Nanobody substitutions against ribonuclease P protein component 4

The surface this nanobody covers combines a stretch of helix, several strands and their neighbouring loops, including the chain's C-terminal tail. It belongs to ribonuclease P protein component 4 from Cuniculiplasma.

Target sequence: MKPNKNETRNVALKRIDYLYNLMNSESVVPKSEIVKQIEKLSVRFDITLSKNIKRSYCKNCKYPYEHNYRLRIKKGKVLVTCLNCNNIRRFDISH

Starting nanobody: EVQLVESGGGVVQPGGSLRLSCVASRIGYRLDLAAWYRQTPGNQRDWLATITDTGETKYADSVKGRFTVSRDNAKNTVYLQMNSLRPEDTALYYCRDNRTGYWGQGTLVTVSS

In silico complex, binder last:
């Protein structure tokens, strides 16, 4: 018996939570692979990732920021530089 | 899950001062991009000030010169020093980690005669 789409989506949501916790733990699994799997589940099941998850890794290199980033304030923006790949993400200081 | 905890709110007369504090509930969690907001009934939360882990700051024009945001990295604590308080500063004051989006519960400041 096949689960319906909502049941499969709920399994994917639980899998994303598991992977996010694994990403934040001490593990031998390459963390960029964990991030890529989270993104694949998000796309496959049309799941909007929470801010906590979306802001936890670099969108360019797919590596978790953890403490490997630099913050600067410039012209009302916060600049987040990934120290793994040097990509810069910007967002409004008040947002 | 991280919870931010504000403290230091209370009742003060106009012209008085208060210092608010914000700490994270999780040991080892750093407030690398902390911000203060306030809210009055029926209105959106207004941004007041932001501080980075290296101490860079930015203030809303409405509080510049009266409010100072600061941090003590040894205590993992962010502060908002509020001087020359006015009745219009009466609000619920929130701390937020703007890197991650986590909010605190708020601490009430009342400025009245």
């Amino acid at each position: 018996m096949k689960p319906n789409k909502n049941e499969t989506r709920n399994v994917a949501l639980k899998r994303i939570d598991y992977l996010y916790n694994l990403m934040n733990s001490e593990s031998v699994v390459p963390k960029s692979e964990i991030v890529k799997q989270i993104e694949k589940l998000s796309v496959r099941f049309d799941i909007t990732l929470s801010k906590n998850i979306k802001r936890s890794y670099c969108k360019n290199c797919k590596y978790p920021y953890e403490h490997n980033y630099r913050l600067r304030i410039k012209k009302g923006k916060v600049l987040v530089t990934c120290l793994n790949c040097n990509n810069i993400r910007r967002f409004d200081i008040s947002h | 899950e991280v919870q931010l905890v504000e403290s230091g709110g209370g009742v003060v007369q106009p012209g008085g001062s208060l210092r608010l504090s914000c700490v994270a509930s999780r040991i080892g969690y750093r407030l690398d991009l902390a911000a203060w907001y306030r809210q009055t009934p029926g209105n959106q939360r207004d941004w007041l000030a932001t501080i980075t882990d290296t101490g860079e700051t930015k203030y809303a024009d409405s509080v510049k010169g009266r409010f100072t945001v600061s941090r003590d990295n040894a205590k993992n604590t962010v502060y908002l020093q509020m001087n020359s308080l006015r009745p219009e500063d009466t609000a619920l004051y929130y701390c937020r980690d703007n890197r991650t989006g986590y909010w605190g519960q708020g601490t009430l400041v009342t400025v009245s005669s």

Residues are numbered sequentially along each chain, without an antibody numbering scheme. The target's helix presents Lys51, Asn52 and Arg55; its strands present Tyr69, Leu71, Arg72, Ile73, Val78 and Phe91; its loops present His67, Ile93, Ser94 and His95. All structures and binding changes here are computed, and none is measured at the bench. Every substitution is in the binder, and each variant is built on and compared with the reference, the best design so far.

1. Q: What happens with L33I in CDR1 and Y102W in CDR3? A: The variant is predicted to bind far worse, and the starting design remains the reference. There, binder Leu33 rests against target Val78 and Phe91, and binder Tyr102 against target Asn52. The variant cannot be placed reliably on the target. Isoleucine's earlier branch or tryptophan's larger ring may spoil the fit, but their effects cannot be separated.

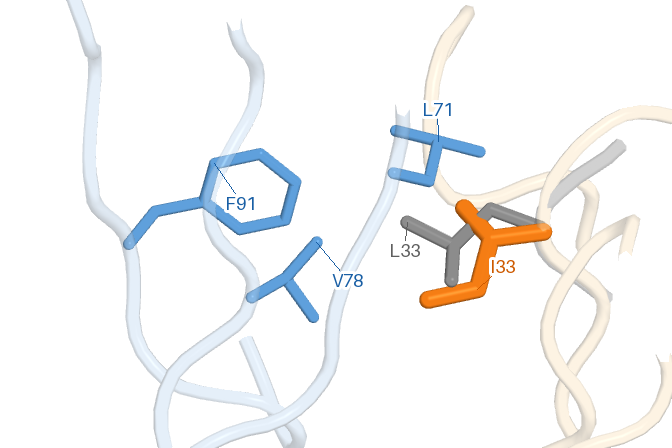
L33I, laid onto the reference pose, is shown with the old side chain in gray, the new one in orange, and target Leu71, Val78 and Phe91 in blue. Dashes in these pictures mark polar contacts in a single prediction; the text follows the consensus of the predictions, so the two can differ.

2. Q: How do T54S and K58G, both in CDR2, fare? A: The modelled interaction gets stronger, and this variant becomes the reference. Binder Thr54 has no consistent contact, while serine grazes target Leu71. Binder Lys58 lies against target Ile93, while glycine only brushes Ile73 and Ile93. Binder Thr50 gains a hydrogen bond to the target's Ile93 backbone and binder Thr52 now meets target Leu71, although binder Arg96 loses its bond to the target's His95 backbone. Smaller side chains may let CDR2 settle closer to this hydrophobic patch.

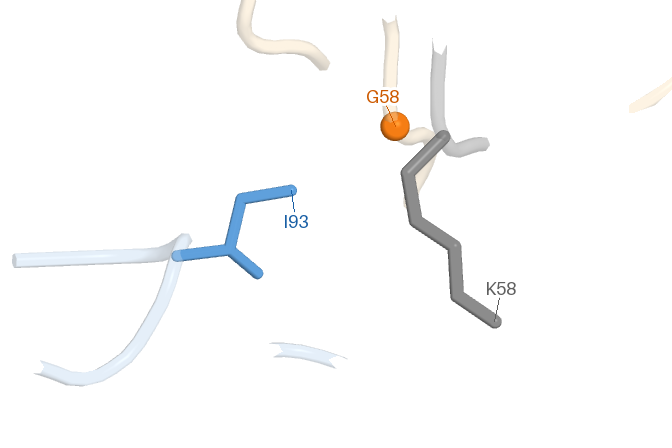
K58G is shown beside target Ile93.

3. Q: What follows from G58M in CDR2 with N98K in CDR3? A: The pair is predicted to be severely damaging and is dropped. In the reference, binder Gly58 skims target Ile73 and Ile93, while binder Asn98 leans on target His95 and hydrogen-bonds through its own backbone to target Arg55. No dependable complex emerges for the variant. Methionine may crowd CDR2, or lysine may be repelled by Arg55.

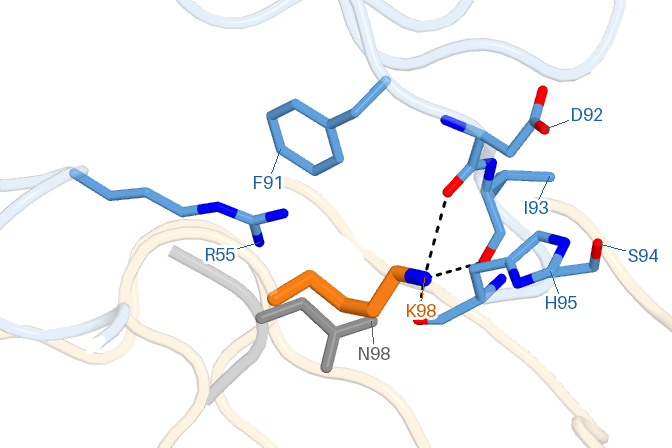
N98K is shown with target Arg55 and the stretch from Phe91 to His95.

4. Q: What about G28T in CDR1 and G101K in CDR3? A: Binding is predicted to weaken sharply, so the reference stands. Binder position 28 makes no lasting contact with either residue. Binder Gly101 just reaches target Asn52, whereas lysine hydrogen-bonds to the target's His95 backbone and brings a positive charge near target Arg55. Repulsion is a plausible cost, but replacing either glycine could also strain its loop.

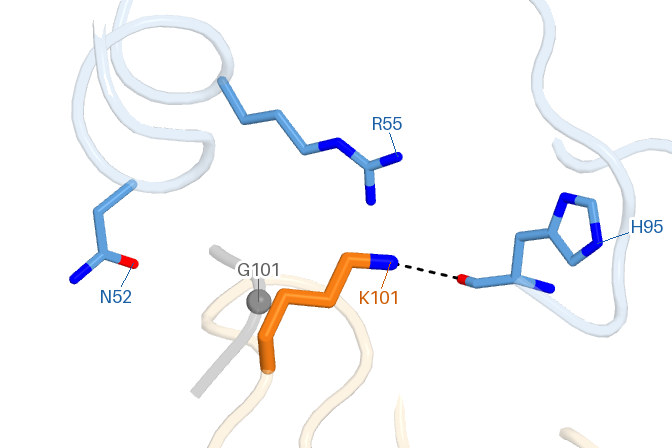
G101K is shown with target Asn52, Arg55 and His95.

5. Q: What does E56Y do in CDR2? A: This variant is predicted to bind much more weakly and is set aside. Binder Glu56 lies along target Arg72 and Ile73 and hydrogen-bonds to the Ile73 backbone. With tyrosine, the binder's placement becomes uncertain. A compact acidic group probably suits an exposed backbone beside an arginine better than a bulky, neutral ring does.

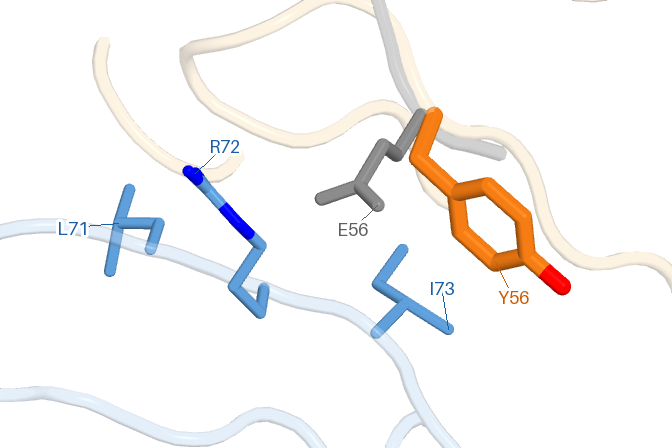
E56Y, laid onto the reference pose, is shown with target Leu71, Arg72 and Ile73.

6. Q: How does the binder respond to R30K in CDR1 and R99D in CDR3? A: The modelled interaction gets far weaker, and neither substitution is kept. In the reference, binder Arg30 has no regular partner, while binder Arg99 lies against target Tyr69. The variant yields no trustworthy arrangement. Aspartate may be too short and polar to cover the tyrosine ring, though R30K could contribute.

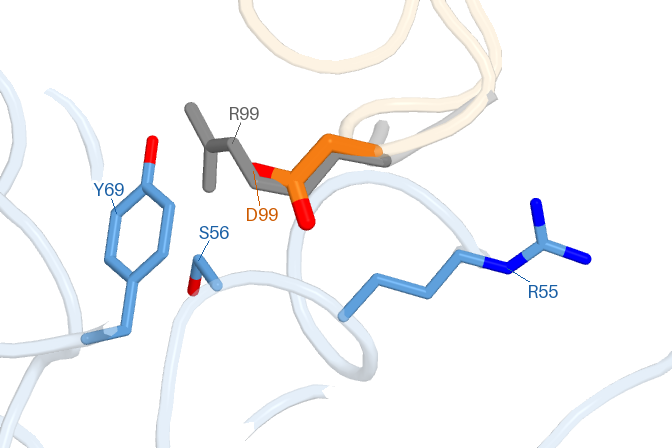
R99D, laid onto the reference pose, is shown with target Arg55, Ser56 and Tyr69.

7. Q: What comes of E56D in CDR2 with Y102R in CDR3? A: Together they are predicted to strengthen binding, giving a new reference. Binder Asp56 retains glutamate's contacts with target Arg72 and Ile73, including the backbone hydrogen bond. Binder position 102 has no persistent contact just before or after the change. Elsewhere, binder Asp32 gains a hydrogen bond to target His67, binder Thr50 meets target Ile73, and binder Thr100 meets target Asn52. The shorter acid may draw the surfaces together, but the credit belongs to the pair.

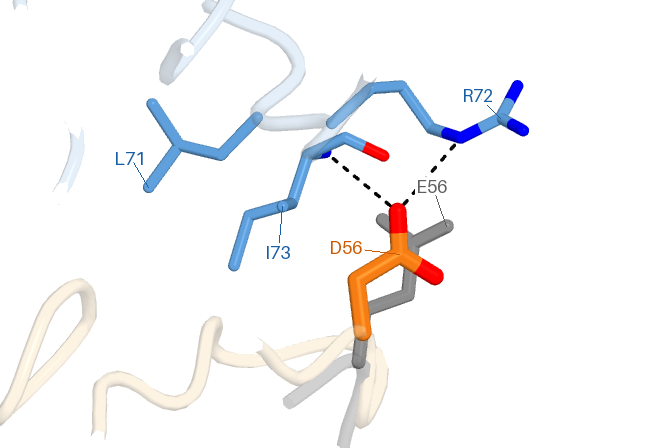
E56D is shown with target Leu71, Arg72 and Ile73.

8. Q: What is the effect of D32Q in CDR1? A: It is predicted to be highly damaging, so aspartate stays. Binder Asp32 hydrogen-bonds to target His67 and Tyr69 and also sits against Tyr69. Glutamine keeps only the bond to Tyr69. Binder Asp53 gains a bond to that tyrosine, while binder Arg30 loses touch with His67. The longer, neutral side chain seems unable to bridge the two target rings.

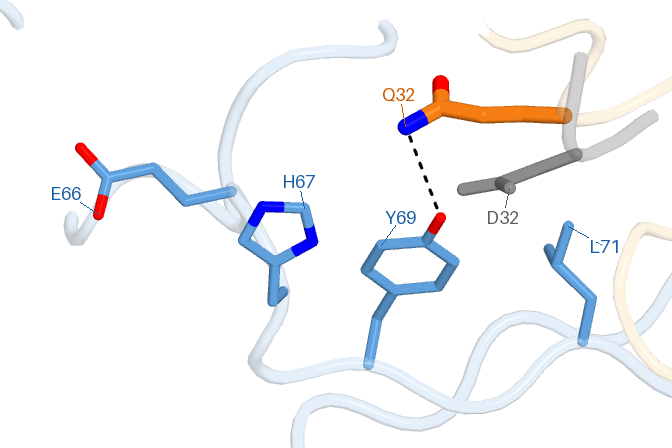
D32Q is shown with target Glu66, His67, Tyr69 and Leu71.

9. Q: How do S54T in CDR2 and N98R in CDR3 compare with the reference? A: The variant is predicted to bind worse and is not retained. Binder position 54 grazes target Leu71 either way. Binder Asn98 contacts target His95 and bonds to its backbone; arginine does both and adds bonds to the target's Asp92 and Ile93 backbones. However, the bond from the binder's backbone to target Arg55 gives way to a close approach of like charges. Among other shifts, binder Asp32 loses its bond to target His67, and binder Leu33 trades target Phe91 for Leu71. These costs may outweigh the added hydrogen bonds.

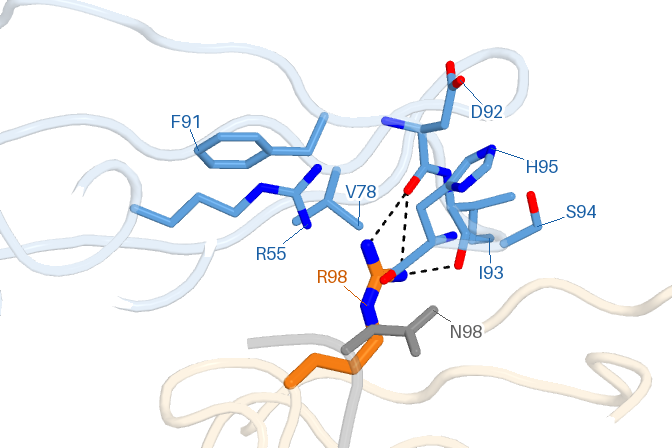
N98R is shown with target Arg55, Val78 and the stretch from Phe91 to His95.

10. Q: What happens with N98G alone in CDR3? A: Binding is predicted to weaken, and asparagine stays. Binder Gly98 preserves the backbone bond to target Arg55 but gives up asparagine's packing and hydrogen bond with target His95. Binder Asp32 also loses its bond to target His67, while binder Arg96 is no longer near target Lys51. The asparagine side chain thus appears to help, perhaps by holding the target's tail.

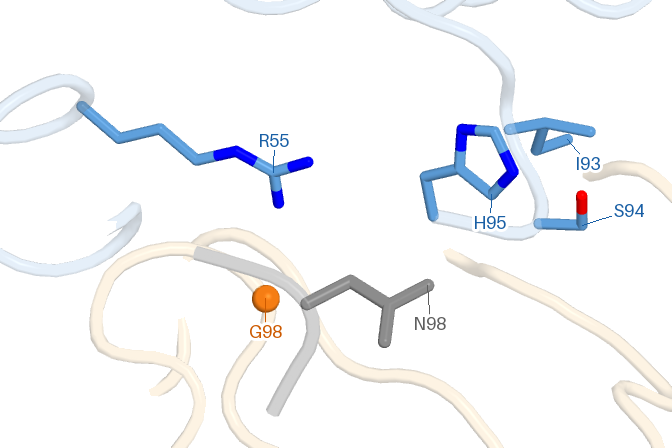
N98G is shown with target Arg55, Ile93, Ser94 and His95.

11. Q: What do T50I and D56S do to CDR2? A: The variant is predicted to bind far more weakly, leaving the reference unchanged. Binder Ile50 still touches target Ile73 and Ile93 but lacks the hydroxyl with which threonine bonds to the Ile93 backbone. Binder Ser56 only brushes Ile73, losing aspartate's bond to that backbone and its contact with target Arg72. Hydrogen bonds and packing shift in CDR1 and CDR3 too. Losing two backbone anchors probably matters, although their shares are unknown.

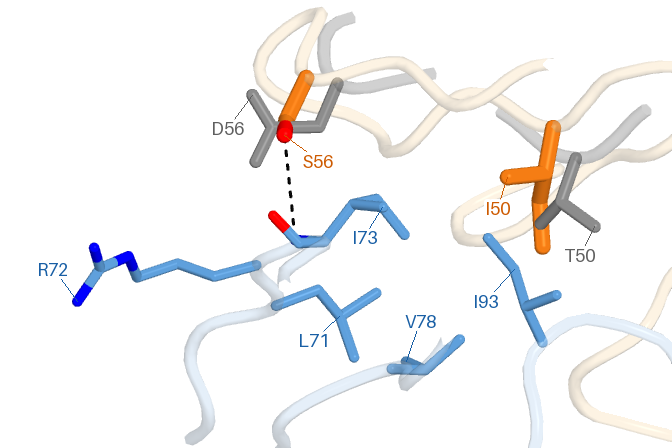
T50I and D56S are shown with target Leu71, Arg72, Ile73, Val78 and Ile93.

12. Q: How does R96F fare in CDR3? A: The modelled interaction gets much weaker, so arginine is kept. Binder Arg96 sits near the like charge of target Lys51. Phenylalanine removes that pairing but scarcely reaches target His95. Binder Asp32 loses its bond to target His67, and binder Asn98 its packing against His95. Arginine may support the loop's shape, a role its own target contacts would not reveal.

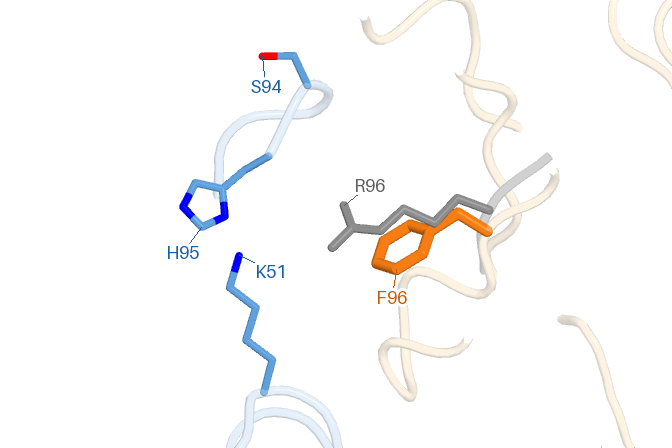
R96F is shown with target Lys51, Ser94 and His95.

13. Q: What does R99M bring to CDR3? A: The variant is predicted to bind more tightly and becomes the reference. Binder Met99 lies against target Tyr69 just as arginine does, so the contacts alone do not explain the gain. Methionine may offer a long, flexible surface to the ring without carrying a charge to a largely basic site.

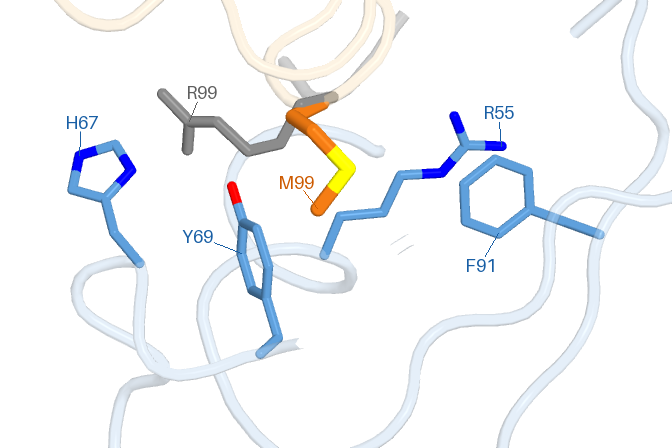
R99M is shown with target Arg55, His67, Tyr69 and Phe91.

14. Q: What follows from D32Y in CDR1? A: It is predicted to weaken binding greatly and is discarded. Binder Tyr32 touches target His67 and Tyr69 and bonds to His67, but lacks aspartate's bond to Tyr69. Binder Arg30 parts from target His67, and binder Thr50 from target Ile73. As with glutamine, only one of the two hydrogen bonds survives, suggesting that extra bulk cannot replace the bridge.

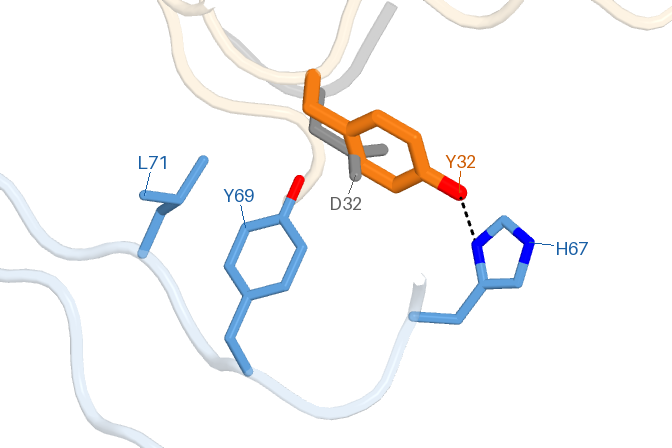
D32Y is shown with target His67, Tyr69 and Leu71.

15. Q: What about D32S in CDR1 with N98D in CDR3? A: The pair is predicted to bind much worse, and the reference holds. Binder Ser32 keeps aspartate's contacts with target Tyr69 but misses His67. Binder Asp98 keeps the backbone bond to target Arg55 but loses asparagine's packing against target His95. Among other changes, binder Tyr37 and Thr50 lose their bonds to the target's Ser94 and Ile93 backbones. Either substitution could be responsible, and an acid near Arg55 is evidently no guarantee of a predicted gain.

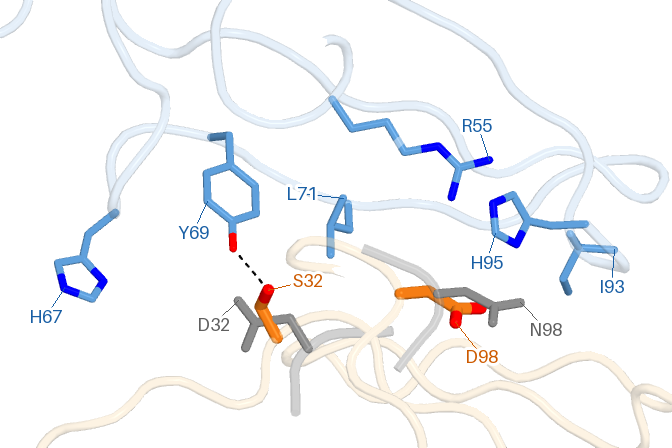
D32S and N98D are shown with target Arg55, His67, Tyr69, Leu71, Ile93 and His95.

16. Q: What comes of R30Q in CDR1 with S54E in CDR2? A: The pair is predicted to be tolerated, with binding about unchanged, so the reference stays. Binder Gln30 rests on target His67 as arginine does. Binder Ser54 grazes target Leu71, whereas glutamate forms a salt bridge with target Arg72. The bridge may gain little over contact with water, or R30Q may offset it.

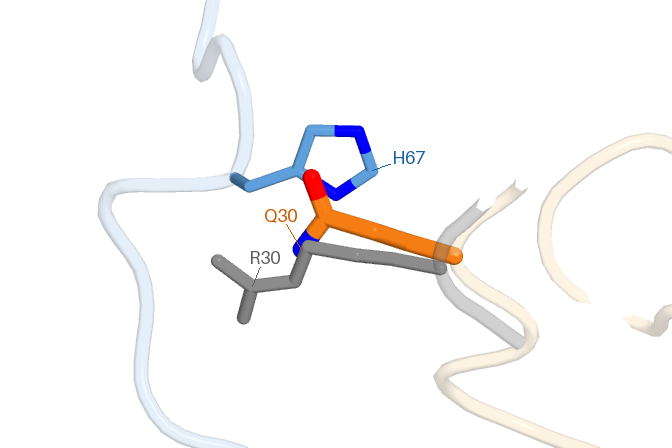
R30Q is shown beside target His67.

The best design overall is variant 13, carrying T54S, E56D, K58G, R99M and Y102R. It is predicted to bind far better than the starting nanobody, with a confidently modelled interface.

Final nanobody: EVQLVESGGGVVQPGGSLRLSCVASRIGYRLDLAAWYRQTPGNQRDWLATITDSGDTGYADSVKGRFTVSRDNAKNTVYLQMNSLRPEDTALYYCRDNMTGRWGQGTLVTVSS

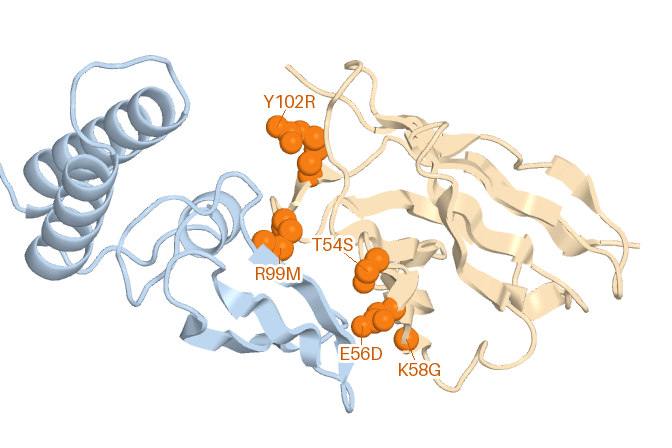
The whole final complex is shown with the target in pale blue, the binder in pale orange, and side chains that differ from the start as orange spheres.

What does this target want from a binder? Around target His67 and Tyr69, the predictions favor a short acid at binder position 32 that bonds to both, and a long, uncharged methionine at 99 against the tyrosine. On the hydrophobic patch, the best model places binder Leu33 on target Val78 and Phe91, binder Thr52 on target Leu71 and Ile73, and framework Trp47 on target Ile93 and Ser94.

The exposed target backbone is met by polar binder groups: Asp56 at Ile73, Thr50 at Ile93 and framework Tyr37 at Ser94. The predictions also favor keeping binder Asn98, between target Arg55 and His95, and binder Arg96, despite its charge. Small residues at binder positions 54 and 58 are favored as a pair, as is Asp56 with Arg102.

They argue against replacing binder Asp32, putting an aromatic ring at 56 or 96, or removing the side chain at 98. More tentatively, since these substitutions come in pairs, they discourage new positive charges near target Arg55 and a short acid at binder position 99.